The starting design is a 93-residue helical minibinder set against a phospholipid transport system transporter-binding protein from Nitrosomonadaceae.

Target sequence: MTEDAAKLVLREGGELSVEGSITINNVVAMVGQGIALFDCDDMVIDLTRVTEVDSSAVSMLLEWQREAGRRNCPVRFANIPLNLRSLVQLYGLSELMHVV

Starting binder: MKKIEKLLKELEKKEKKRDPKSYKKAFKVFKKKGGAKGLFFFINLMFIMSREYEEDRKILIEILEELKNSEYFKKFSKNEQKELKKILKILKQ

The predicted pose of the binder on its target:
């Protein structure tokens, strides 16, 4: 098995940890699972444990922000790893991301 | 560069309409103003956005098939071409 199973872990205090690989193979399921966990309180999404990504991971972060905004339930991203940050920069989205 | 940010605002307006022509217009805007990189990003975003709406999935399939068969397809990197083909395969399942 070369792909890590992605998962969302909701911590005490309401922080959401994203763990594993985020690629076109699983990104649609991950988007839906994350939205189901949104709360009307501010939510921090911790990306420390994200491992492998492709360009769809950037689109996931953006869709989460857009949906959070539509629900008036803001999210902020923490600890964006270098591989994902590089993709965010490649698409010119750095200033659009809501980070901690 | 703020080009993608402006394109996203255009997409949000078109998303409210839920009109097939609006997505094709967004495709043309991303192609013209974002080039291959912007268009690749748009396709990835539309792949995610189409998750709940079969009509949007059908439009994306149409866009990808036309793009795959065009001379423009060569402007994508090999990795991007591979990802676009994989998206199309997933959409057709």
């Amino acid at each position: 098995m070369t792909e890590d199973a992605a998962k969302l872990v909701l911590r005490e205090g309401g922080e959401l940890s994203v763990e594993g690989s985020i690629t076109i193979n699983n990104v649609v399921a991950m988007v839906g699972q994350g939205i189901a966990l949104f709360d009307c309180d501010d939510m921090v999404i911790d990306l420390t444990r994200v491992t492998e990504v492709d360009s769809s991971a950037v689109s996931m972060l953006l869709e989460w922000q857009r949906e959070a905004g539509r629900r008036n339930c803001p999210v902020r991203f923490a600890n964006i790893p270098l591989n994902l940050r590089s993709l965010v920069q490649l698409y010119g989205l750095s200033e659009l991301m809501h980070v901690v | 560069m703020k080009k993608i940010e402006k394109l996203l605002k255009e997409l949000e307006k078109k998303e409210k309409k839920r009109d097939p022509k609006s997505y094709k217009k967004a495709f043309k805007v991303f192609k013209k103003k974002g080039g291959a990189k912007g268009l690749f990003f748009f396709i990835n975003l539309m792949f995610i956005m189409s998750r709940e709406y079969e009509e949007d999935r059908k439009i994306l399939i149409e866009i990808l098939e036309e793009l795959k068969n065009s001379e423009y397809f060569k402007k994508f990197s090999k990795n991007e071409q591979k990802e676009l083909k994989k998206i199309l395969k997933i959409l057709k399942q």

Binder helix 3 supplies most of the interface: F41 rests against target L62, Y91 and L93, while F47 and I48 cover the patch around target V27. Helix 1 reaches target R66 and E95, and helix 6 leans on target I24. All structures and binding effects described here are computed, and none has been measured.

Each trial mutates the parent sequence, the best binder so far.

## Trial 1: L45N

Problem: L45, in helix 3, lies against target L62. What happens when it becomes asparagine?

Solution: Predicted binding is far weaker, and no reliable pose emerges. A polar amide is probably a poor partner for the target's leucine.

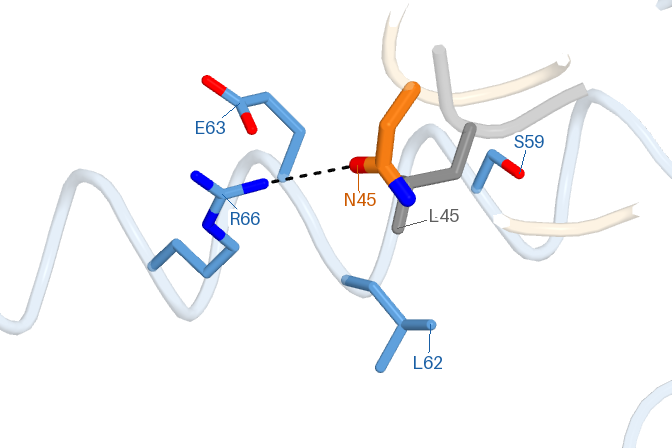
L45N near target S59, L62, E63 and R66, with the old side chain gray, the new one orange and target residues blue. These views use one predicted model apiece and draw its polar contacts as dashes; some don't hold up in repeat predictions, and the text doesn't count them.

## Trial 2: K37Y

Problem: K37, also in helix 3, touches target L90 and Y91. How does tyrosine compare?

Solution: It is far inferior by the score, and the binder's placement is uncertain. A rigid ring may not fit where flexible lysine does.

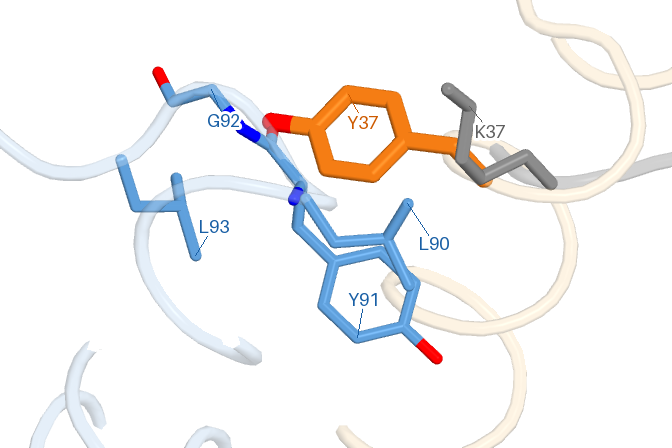
K37Y overlaid on the parent pose, beside target L90 and Y91.

## Trial 3: I4V/L8R/K37L

Problem: In helix 1, I4 grazes target Y91 and L93, and L8 contacts target L62. K37 meets target L90 and Y91. What does I4V/L8R/K37L do?

Solution: Predicted affinity decreases sharply, leaving no dependable pose. Arginine's charge beside target L62 is one suspect, but the mutations cannot be separated.

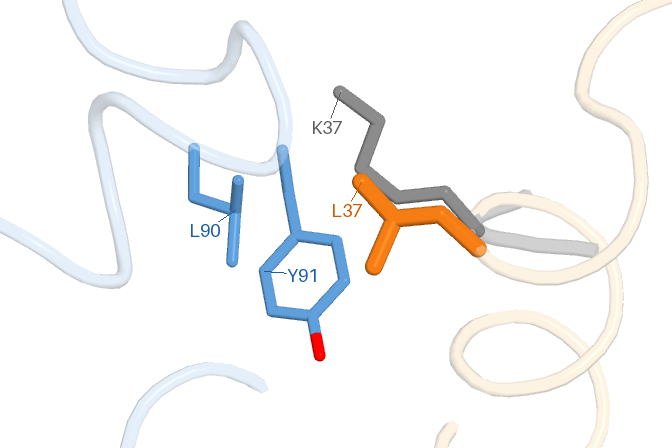
K37L overlaid on the parent pose, beside target L90 and Y91.

## Trial 4: I48V

Problem: I48, in helix 3, sits among target V27, V31, S59 and E63. What changes with valine, one carbon smaller?

Solution: Predicted binding is stronger, and I48V enters the parent sequence. Valine keeps the same partners, and the backbone of binder L45 gains a hydrogen bond to target S59, although binder K2 loses its salt bridge to target E95. The smaller side chain may let the helix settle closer.

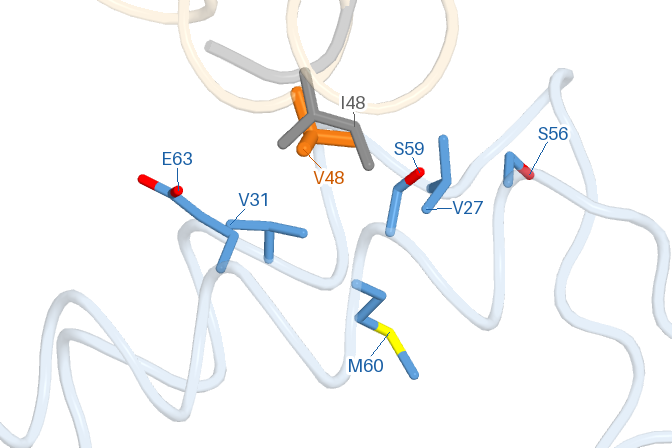
I48V among target V27, V31, S59 and E63.

## Trial 5: M49Q

Problem: M49, in helix 3, only brushes target E63 and R66. Does glutamine make a difference?

Solution: The mutation is predicted to be harmless but brings no clear gain, so it is not kept. Q49 hydrogen-bonds to target E63, and binder N44 gains contact with target S56. The new bond may merely replace bonds to water.

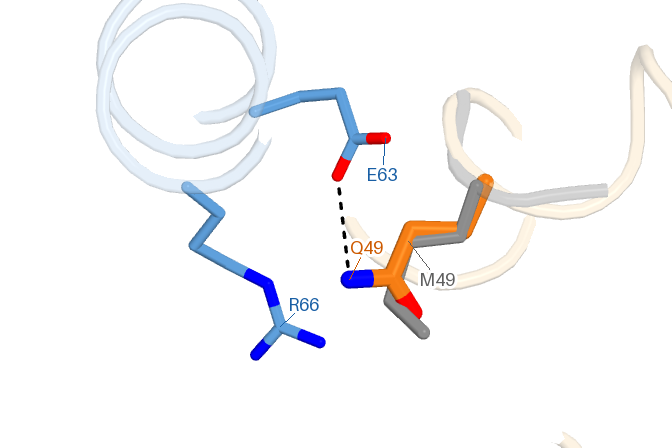
M49Q beside target E63 and R66.

## Trial 6: L45N

Problem: With V48 in place, L45 rests on target S59 and bonds to it through the backbone. How does asparagine fare here?

Solution: Predicted affinity decreases. N45 hydrogen-bonds to target S59 and R66, but these bonds apparently do not make up for leucine's nonpolar bulk.

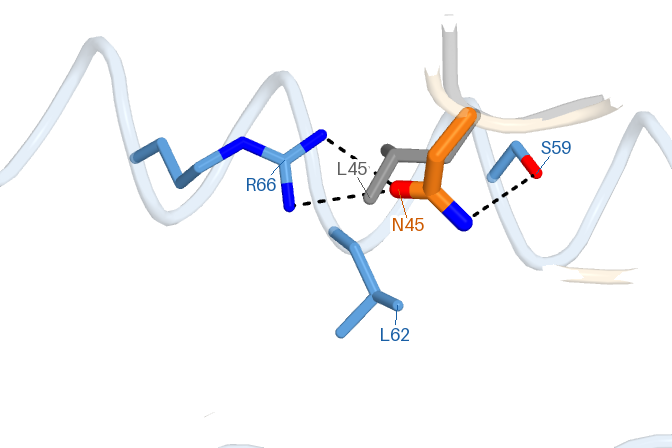
L45N with target S59, L62 and R66.

## Trial 7: K2S/E15G

Problem: K2, in a loop, now has no lasting target contact, while E15 in helix 1 forms a salt bridge with target R66. What follows from K2S/E15G?

Solution: The pair is superior by the score and joins the parent sequence. S2 nestles against target G92 and hydrogen-bonds to its backbone, while G15 has no stable partner. Binder E5 also bonds to the backbone of target L96, and F41 reaches target V58. A short polar residue may suit the G92 loop, though neither mutation is tested alone.

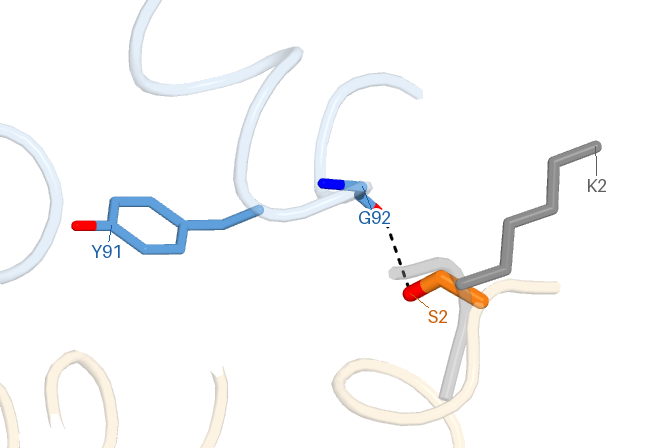
K2S beside target Y91 and G92.

## Trial 8: K17E/F40N/K86R

Problem: Loop residue K17 has no regular target partner, F40 in helix 3 covers target S55, and K86 in helix 6 touches target I24. What does K17E/F40N/K86R do?

Solution: The combination is predicted to be very harmful, with no trustworthy pose. Losing the F40 ring is a plausible cause, but the other mutations may contribute.

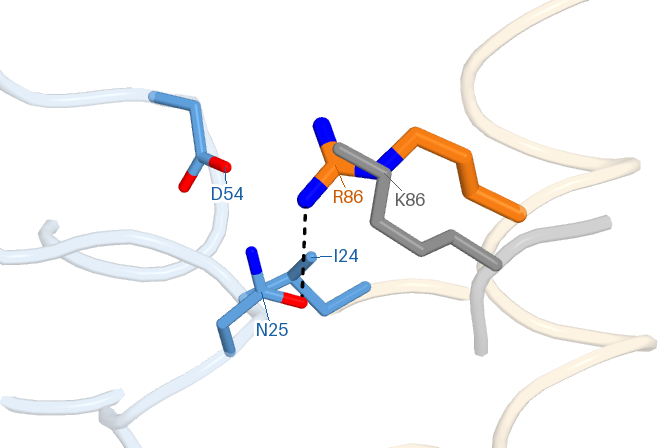
K86R near target I24, N25 and D54.

## Trial 9: E83Q/I87Y

Problem: In helix 6, E83 sits near target D54, also negative, and I87 lies on target I24. How does E83Q/I87Y compare?

Solution: Predicted binding is much weaker, and the pose is unresolved. Removing a like charge should help, which casts suspicion on the bulky tyrosine.

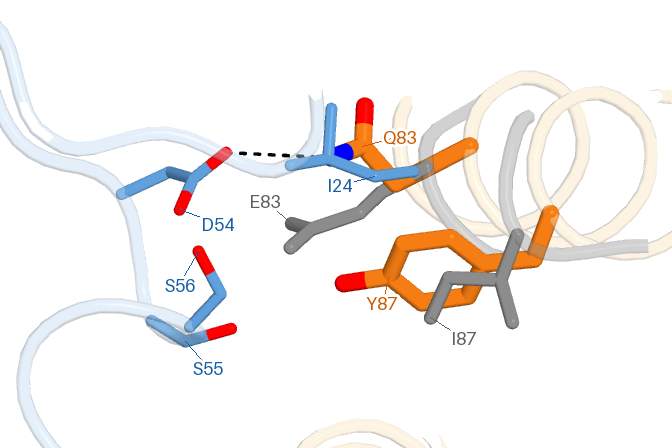
E83Q/I87Y near target I24 and D54.

## Trial 10: K17Q/V48R/I87W

Problem: K17 makes no lasting contact, V48 meets target V27, V31, S59 and E63, and I87 meets target I24. What comes of K17Q/V48R/I87W?

Solution: The variant is far inferior by the score and cannot be placed reliably. Arginine may crowd the site that valine fills, and tryptophan could do likewise beside target I24.

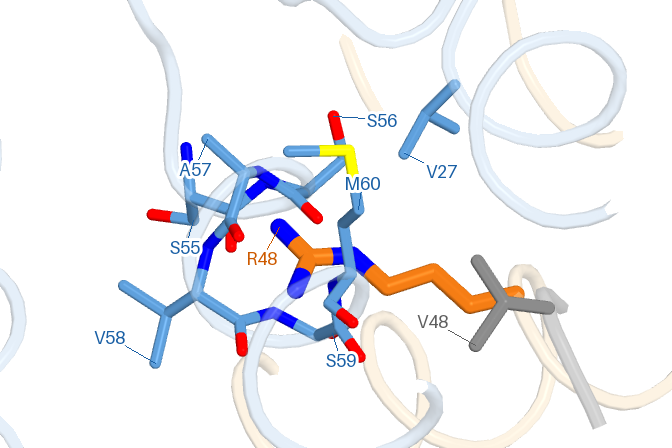
V48R overlaid on the parent pose, near target V27, S56 and S59.

## Trial 11: F41Y/K86Y

Problem: F41 sits among target V58, L62, Y91 and L93, and K86 touches target I24. What if both become tyrosine?

Solution: Predicted affinity decreases steeply, with no convincing pose. A hydroxyl in the largely nonpolar pocket around F41 could be costly, though K86Y may share the blame.

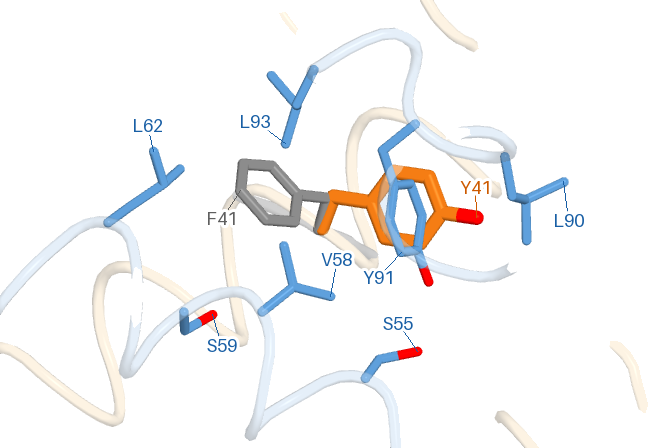
F41Y overlaid on the parent pose, among target V58, L62, Y91 and L93.

## Trial 12: L45D/M49F/E65T

Problem: L45 contacts target S59, M49 skims target E63 and R66, and E65 in helix 4 has no consistent target partner. What does L45D/M49F/E65T do?

Solution: Predicted binding is far weaker. D45 forms a salt bridge with target R66 and F49 lies against target E63, but binder N44 loses its backbone bond to target S59, and K37 leaves target L90. The result fits a preference for leucine at 45 without isolating it.

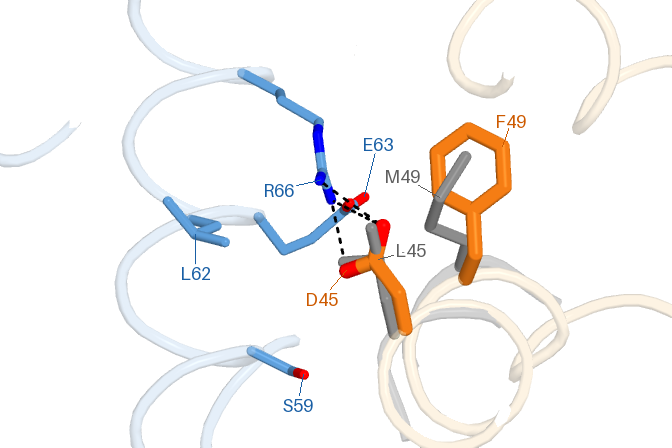
L45D/M49F with target S59, L62, E63 and R66.

## Trial 13: L8E/F41M/L45V

Problem: L8 lightly touches target L62, L93 and L96, F41 occupies the neighboring pocket, and L45 rests on target S59. How does L8E/F41M/L45V fare?

Solution: It is predicted to be very harmful, and no clear pose remains. Adding a charge while reshaping two hydrophobic side chains probably disrupts packing around target L62.

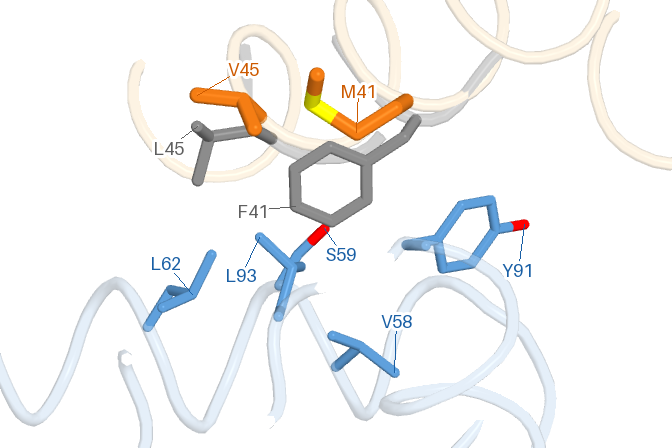
F41M/L45V overlaid on the parent pose, near target S59, L62 and Y91.

## Trial 14: F40M/I90D

Problem: F40 covers target S55, and I90 in helix 6 contacts target I24. What is the effect of F40M/I90D?

Solution: The pair is far inferior by the score, with uncertain placement. The lost ring, a new charge beside the target's isoleucine, or both could be responsible.

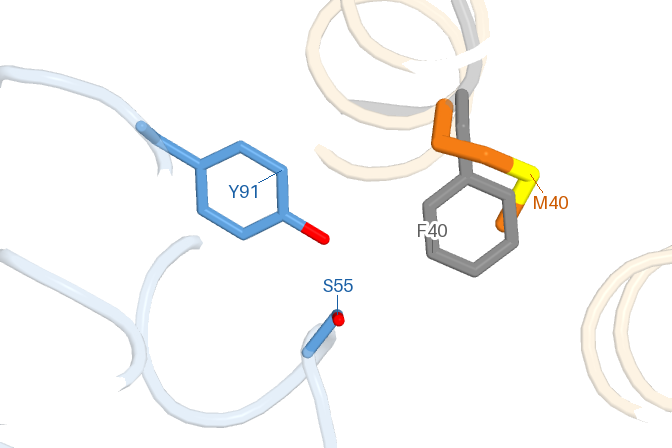
F40M overlaid on the parent pose, beside target S55 and Y91.

## Trial 15: E12R

Problem: E12, in helix 1, now only grazes target R66. What does reversing its charge do?

Solution: Predicted affinity decreases greatly. R12 lies against target R66, so repulsion between positive charges is a likely reason.

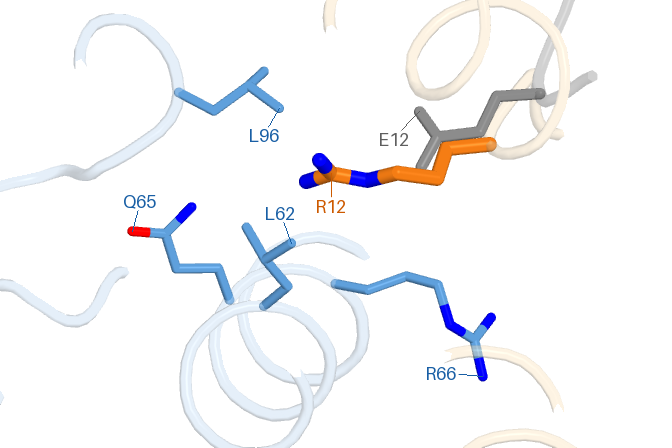
E12R near target L62, Q65, R66 and L96.

## Trial 16: F41Y

Problem: F41 contacts target V58, L62, Y91 and L93. What does tyrosine do on its own?

Solution: Predicted binding is much weaker, without a reliable pose. One added hydroxyl is enough, probably because it lacks room or a hydrogen-bond partner in the pocket.

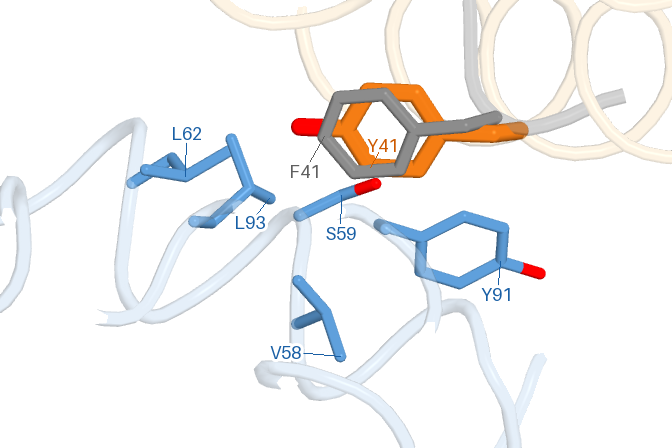
F41Y among target V58, L62, Y91 and L93.

## Trial 17: M49Q/E83Q/K86Q

Problem: M49 brushes target E63 and R66, E83 sits near target D54, and K86 touches target I24. What if all three become glutamine?

Solution: Predicted affinity increases, and this becomes the parent sequence. Q49 hydrogen-bonds to target E63, Q83 only skims target I24 and D54, and Q86 stays on target I24 while bonding to N25. Binder E5 loses its bond to target L96, and F41 its contact with target V58. Since M49Q alone changes little in an earlier parent, the helix 6 pair may matter more, perhaps by easing repulsion and adding a hydrogen bond.

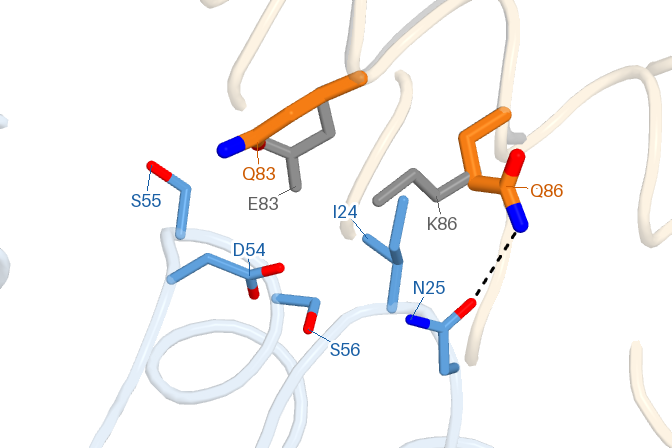
E83Q/K86Q near target I24, N25 and D54.

## What the predictions favor

The best design carries K2S/E15G/I48V/M49Q/E83Q/K86Q. It is far superior to the start by the score, and its interface is predicted with confidence.

Final binder: MSKIEKLLKELEKKGKKRDPKSYKKAFKVFKKKGGAKGLFFFINLMFVQSREYEEDRKILIEILEELKNSEYFKKFSKNEQKQLKQILKILKQ

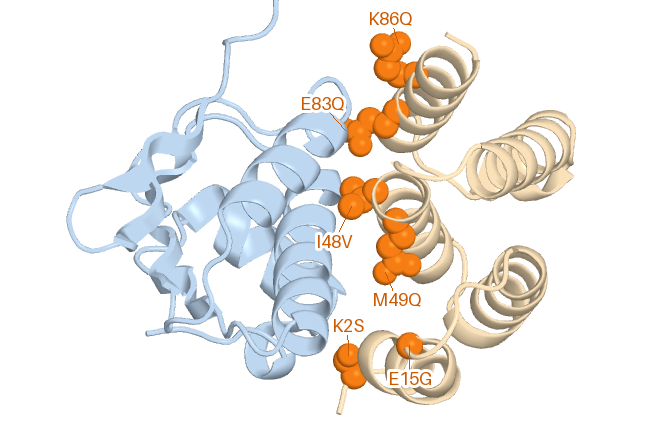
The final complex, with the target pale blue, the binder pale orange and side chains that differ from the start as orange spheres.

The predictions favor a hydrophobic face on binder helix 3: phenylalanine at 41 against target L62, Y91 and L93, leucine at 45 over target S59, and a compact valine at 48 beside target V27 and V31. Lysine is preferred to tyrosine at 37. F40 and I87 look worth keeping, though they change only alongside other residues. N44, F47 and R51 also carry the interface but are untested.

Around the rim, the favored combinations use neutral polar side chains: serine at 2 by target G92, and glutamines at 83 and 86 near target D54 and N25, with glutamine tolerated at 49. The predictions argue against a hydroxyl at 41, a small polar residue at 45 and a positive charge at 12 facing target R66, and, less certainly, against large side chains at 48 and 87.